User: The target is a DUF2849 domain-containing protein from Myxococcales, possibly just one domain of it, and the binder is a nanobody.

Target sequence: MARSRGTHFVITANRTDDGSAVYMRIDGSWAPRLREAWATASDAVRDAAVARARTQERVVCDPYSFKVVIGPEGPRATNVREQIRGVGPTSPLRRPDPALATRLSA

Starting nanobody: QVQLVESGGGLVQAGGSLRLSCAASGRTSSILLMAWFRQAPGKEREFVAAVTVGGPTLYADSVKGRFTISRDNAKNTVFLQMNSLKPEDTAVYYCAAEAEGVRTDGDNDPDYWGQGTQVTVSS

The two are predicted to dock like this:
């Protein structure tokens, strides 16, 4: 009956239009807050979800997964890099080319 | 609290097709994702495909383009359409589900599992 403690993962990326950190929801959309993220304990589901995110380059870029712990208010980052990334938006000074974004979103 | 029952397995020749079904019952409103895994003799169980309650589908590379997962939300049923079957696809296929609010320490797998259905692809 005893089993090792499960590890949970969320999928994150940067929004293509403003570079801000986002987190995959269970419906495949992207949330601005980690607490809204879908977390899975399955390594295989995690890897497949990252692969799916790579096909959404008009919306997000640089997708990857990272470990979280599940708290009473949802997923929470345990490493400093993801804690910092999750509380502050990336600067919006560099925006995607509107013509390219339009062509990719079509 | 969730029960999963697979059906649709059987014997088929290489190049053929089969459609697996998995019916969920019990507290199905808590289901967040349903998935198919398979285990061939002497091998570890491997992921095949999944669909979330929100609609996105996920596939292992080995089946992409040949297998399609779909669901019928009204019946809490998921399907796996398997086309262009190969002898390498021979395995026991298991339906699995992850559910909201169910957590087992040390569990890196989905929360609920069916009993499996045998698929045999002859050359």

Which part of the target is in question?

Advisor: The site includes a helix running through D43 to R52, the loop from W38 to S42, and the strand and loop residues from M24 to G28. Numbering is sequential along each chain, with no antibody scheme. All structures and binding effects here come from computation, not from laboratory measurement.

User: The first step is T52V, in the binder's CDR2. Is it predicted to strengthen or weaken binding?

Advisor: It is predicted to weaken it. Valine keeps threonine's shape but replaces its hydroxyl with a methyl. Neither the starting design nor this variant docks reliably in the models, so the comparison is tentative and no contact can explain it.

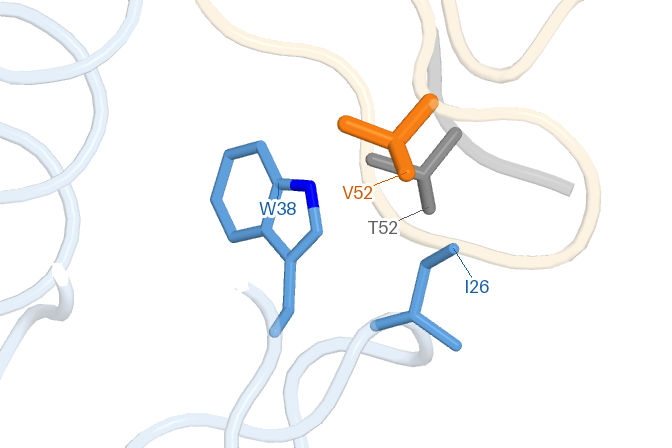
T52V near target I26 and W38, with the old side chain gray, the new one orange and the target's residues blue. In every panel, a dashed line is a polar contact in that particular model; some don't hold up in repeat predictions, and the text doesn't count them.

User: Does Y59H, also in CDR2, tend to improve or spoil binding?

Advisor: It tends to spoil predicted binding. Histidine is a smaller, more polar ring than tyrosine, but with the nanobody's placement still uncertain, the cause is unclear.

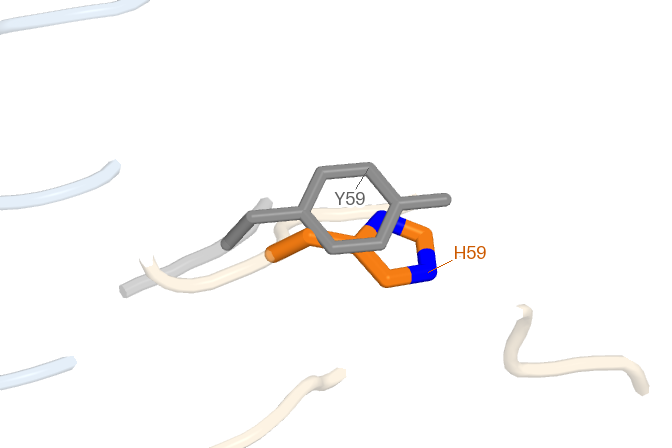
Y59H, with no target residue close enough to be drawn.

User: Could G54Y weaken the interaction?

Advisor: Yes, the prediction is that it does. A bulky ring replaces a flexible CDR2 glycine, and the model again finds no convincing way to dock.

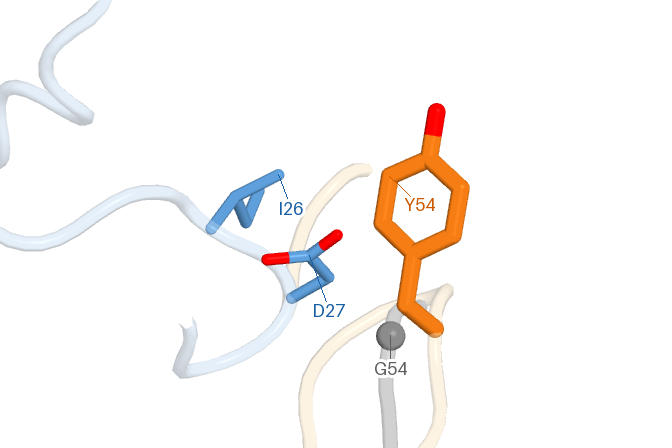
G54Y beside target I26 and D27.

User: Does V53E bring stronger binding than the best design so far, the starting sequence?

Advisor: No, predicted binding weakens. The mutation puts a negative charge in place of a small hydrophobic side chain in CDR2. There are no trustworthy contacts to compare.

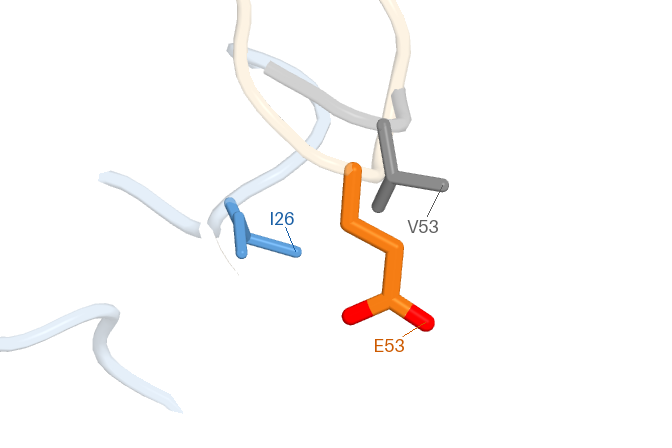
V53E beside target I26.

User: Rank G54N against the starting design: which binds more strongly?

Advisor: The starting design is predicted to, although both placements are doubtful. Since tyrosine and asparagine both lose to glycine here, the loop may need glycine's backbone freedom.

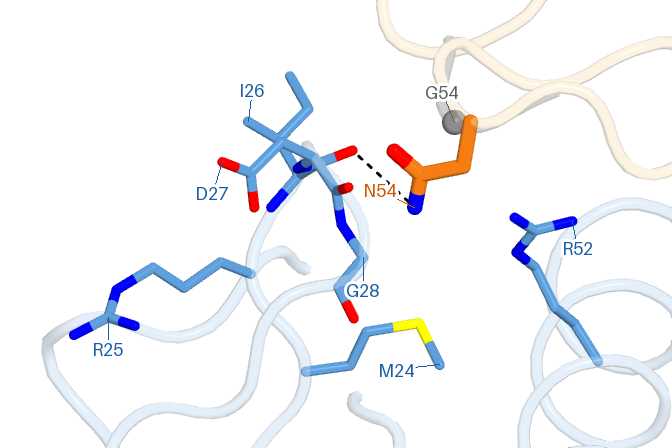
G54N, with the old binder laid onto the new pose, near target M24 to G28 and R52.

User: Is L32Y, in CDR1, predicted to strengthen or weaken binding?

Advisor: It is predicted to weaken it. Trading leucine for a larger aromatic side chain leaves the docking unresolved, so the models offer no explanation. The starting design stays in place.

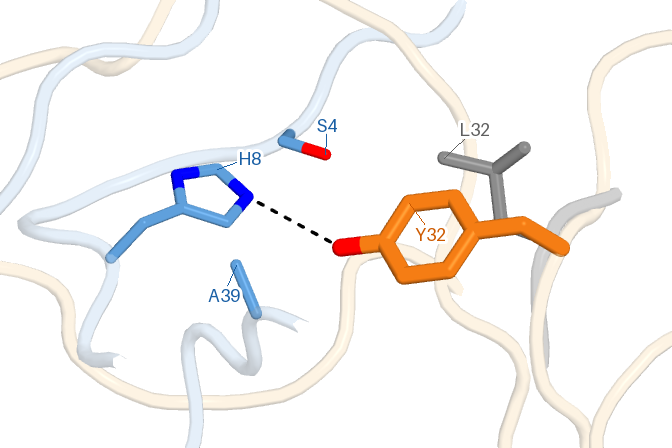
L32Y, with the old binder laid onto the new pose, near target S4, H8 and A39.

User: Does D107E, in CDR3, tend to improve or spoil binding?

Advisor: It tends to improve predicted binding, and it is carried forward. The nanobody now takes up a credible position on the target. Yet E107, which keeps the charge and adds one methylene, makes no consistent contact with the target. The effect may be indirect, perhaps through the shape of CDR3.

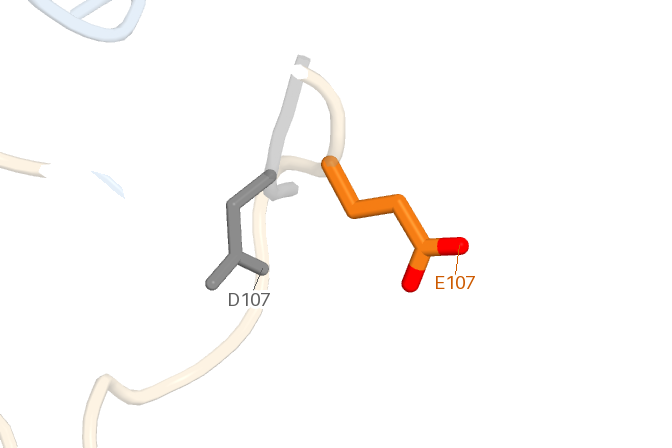
D107E, with the old binder laid onto the new pose and no target residue close enough to be drawn.

User: With D107E in place, could Y59S weaken the interaction?

Advisor: Yes, it is predicted to weaken it greatly. Binder Y59 only grazes target A48, but with serine there the model no longer docks reliably. So small a contact hardly accounts for that. As histidine also fares worse, the tyrosine may help support the nanobody's own binding surface.

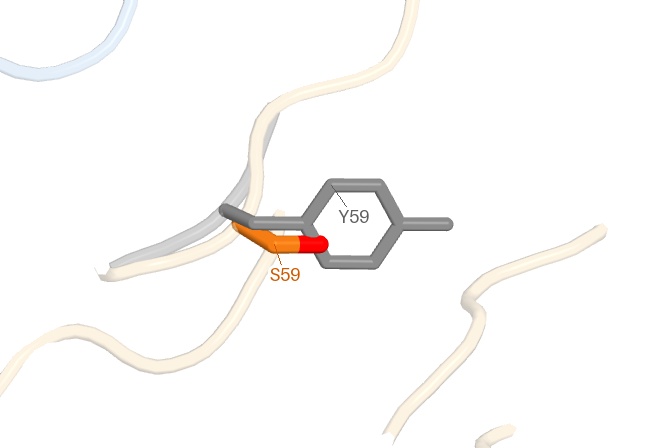
Y59S, laid onto the earlier design's pose, with no target residue close enough to be drawn.

User: Does N108D, in CDR3, bring stronger binding than the best design so far?

Advisor: No, predicted binding weakens sharply. Binder N108 rests against target D43 and hydrogen-bonds to it through both backbone and side chain. With aspartate, the model loses its settled placement. A plausible reason is that a negative charge now faces the negative D43.

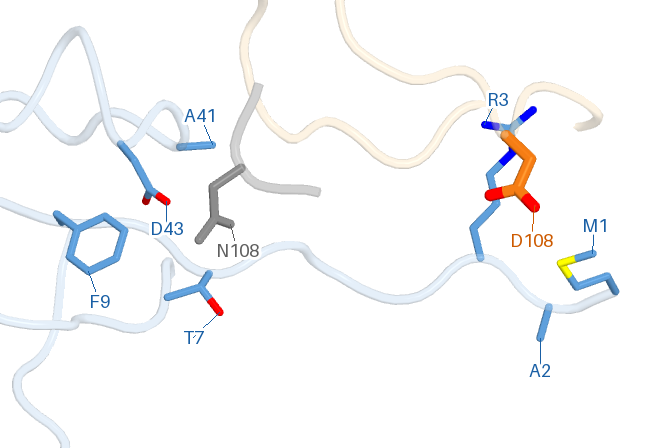
N108D, laid onto the earlier design's pose, near target residues including R3, F9, A41 and D43.

User: Rank P110G, also in CDR3, against the best design so far.

Advisor: The best design so far is predicted to bind more strongly. Binder P110 brushes target S42, whereas glycine makes no lasting contact and the nanobody docks differently. Proline's rigidity may help hold the loop in position.

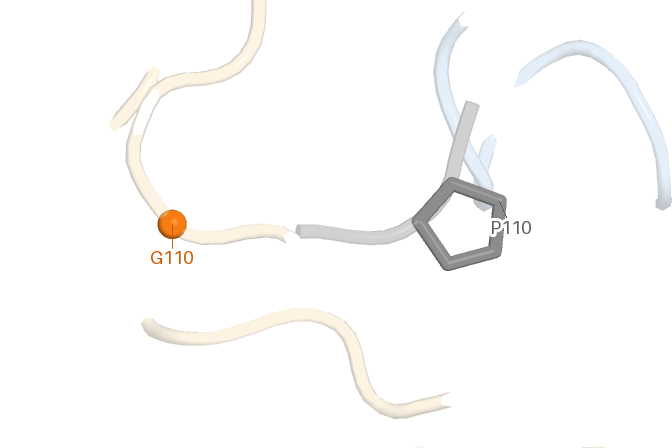
P110G, with the old binder laid onto the new pose and no target residue close enough to be drawn.

User: Is N108G predicted to strengthen or weaken binding?

Advisor: It is predicted to strengthen it, so D107E/N108G becomes the best design so far. Glycine gives up asparagine's side-chain hydrogen bond and packing with target D43 but keeps the bond between the two backbones. That suggests the backbone bond is what counts. Glycine may let the loop settle into it more easily, without the charge that aspartate brings.

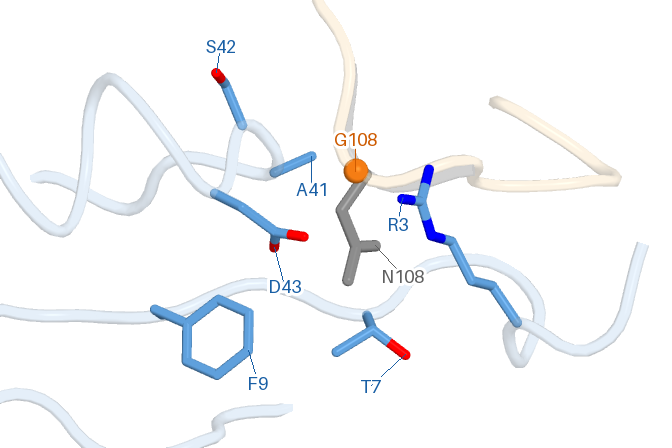
N108G near target residues including A41, S42 and D43.

User: Does R103H, in CDR3, tend to improve or spoil binding?

Advisor: In the predictions it seems to do neither, and it is not kept. Binder R103 skims target R5 and G6, while histidine lies against R5. That closer contact near the target's N-terminus brings no apparent benefit.

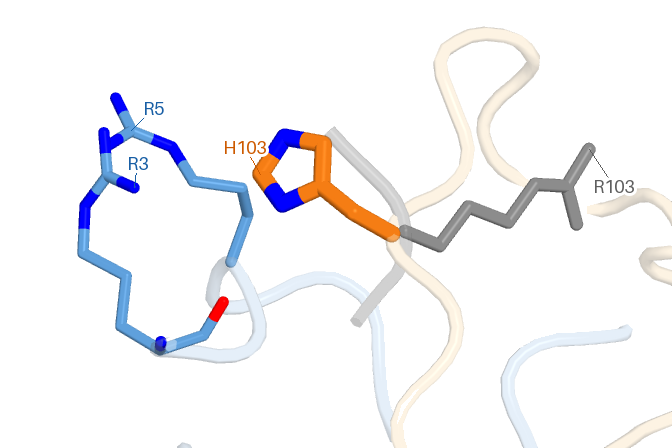
R103H near target R3 and R5.

User: Could P56L, in CDR2, weaken the interaction?

Advisor: That is unlikely; it is predicted to strengthen it greatly, and it joins the best design so far. Binder P56 sits against target I26 and D27. Leucine keeps D27 and reaches G28, W38 and R52, although both this position and binder L32 lose their contact with I26. The longer hydrophobic side chain probably fills the space between the tryptophan ring and the arginine's aliphatic stem, which would outweigh those losses.

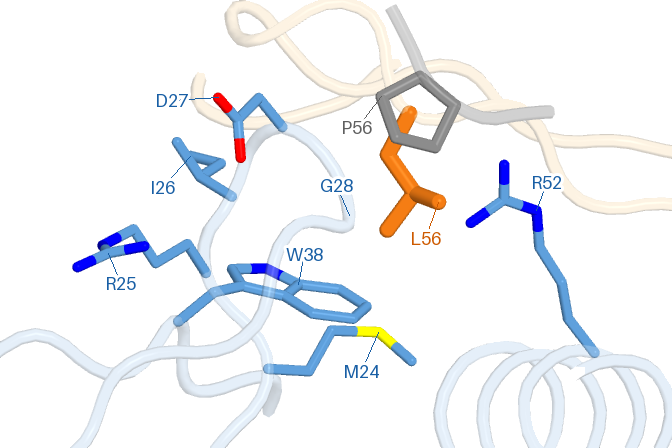
P56L among target M24 to G28, W38 and R52.

User: Does T52S bring stronger binding than P56L/D107E/N108G alone?

Advisor: No, predicted binding matches it, and threonine stays. Binder T52 hydrogen-bonds to the backbone of target I26 and nestles against I26 and W38. Serine keeps the bond but loses the packing, while binder L32 regains contact with I26. Together with the tentative valine result, this suggests that the hydroxyl matters more than the methyl.

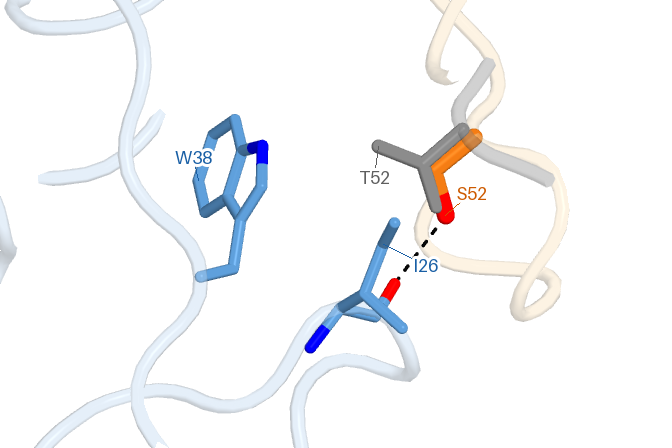
T52S beside target I26 and W38.

User: Rank R103S against the best design so far.

Advisor: They look equivalent in the predictions, so arginine remains. In this design binder R103 just reaches target G6, and serine leans on R5 instead. With arginine, histidine and serine performing alike, the position seems to contribute little.

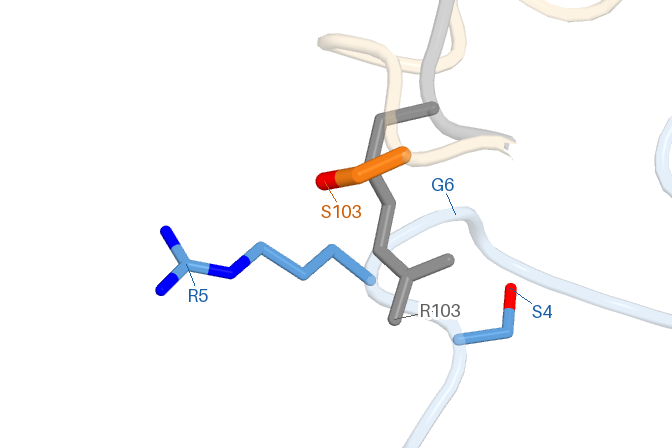
R103S near target S4, R5 and G6.

User: Is G55A, in CDR2, predicted to strengthen or weaken binding?

Advisor: Neither; predicted binding stays about the same, and the mutation is not kept. Glycine and alanine both have only a glancing contact with target I26, so the added methyl seems to find nothing to fill.

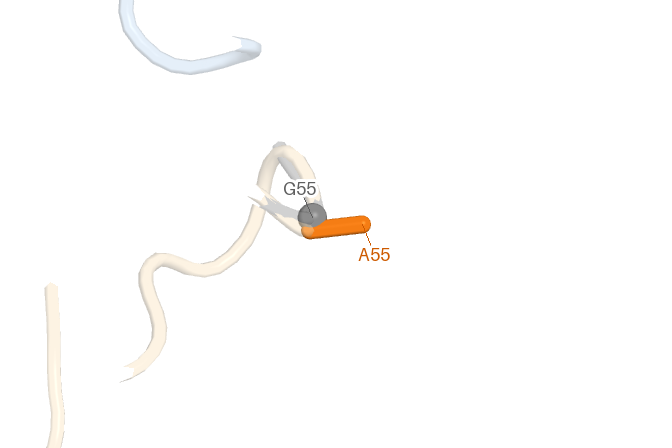
G55A, with no target residue close enough to be drawn.

User: Which design comes out best overall?

Advisor: P56L/D107E/N108G does. It is predicted to bind far better than the starting nanobody, and its interface is modelled with confidence.

Its sequence is: QVQLVESGGGLVQAGGSLRLSCAASGRTSSILLMAWFRQAPGKEREFVAAVTVGGLTLYADSVKGRFTISRDNAKNTVFLQMNSLKPEDTAVYYCAAEAEGVRTDGEGDPDYWGQGTQVTVSS

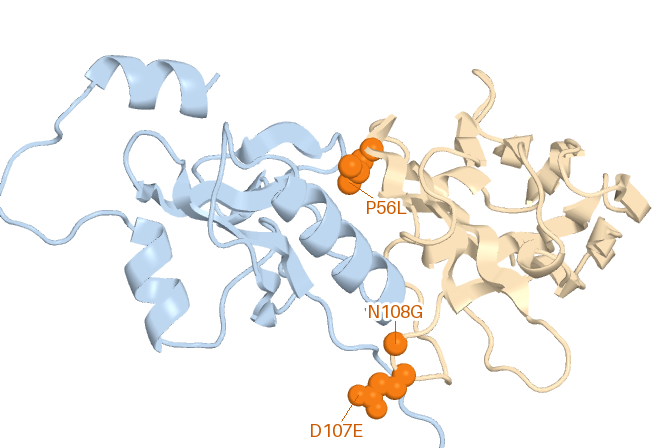
The whole final complex, with the target pale blue, the binder pale orange and the side chains that differ from the start as orange spheres.

User: What does this target want from a binder?

Advisor: The predictions favor hydrophobic cover for the target's helix. Binder L33 meets target V45, framework F37 meets A44, framework F47 spans A44 and A48, and L58 lies along A48, A49 and R52. Next to these, leucine at binder position 56 gives the largest predicted gain, lodging among target D27, G28, W38 and R52.

Hydrogen bonds surround that core. The predictions favor a small hydroxyl side chain at binder position 52 for the backbone of target I26, and glycine at 108 for a backbone bond with target D43. Binder T57 bonds through its backbone to target R52, and binder E98 bonds to target T40 and the backbone of A41. No step tests T57, E98 or the residues covering the helix, so their roles rest on the model alone.

The predictions also favor E107, Y59 and P110, probably for indirect reasons, while binder positions 55 and 103 tolerate the mutations tried. They argue most strongly against aspartate at 108, facing target D43, and against shrinking Y59 to serine. Glycine at 110 is also disfavored, as are, less certainly, valine at 52, glutamate at 53, tyrosine at 32, and tyrosine or asparagine at 54.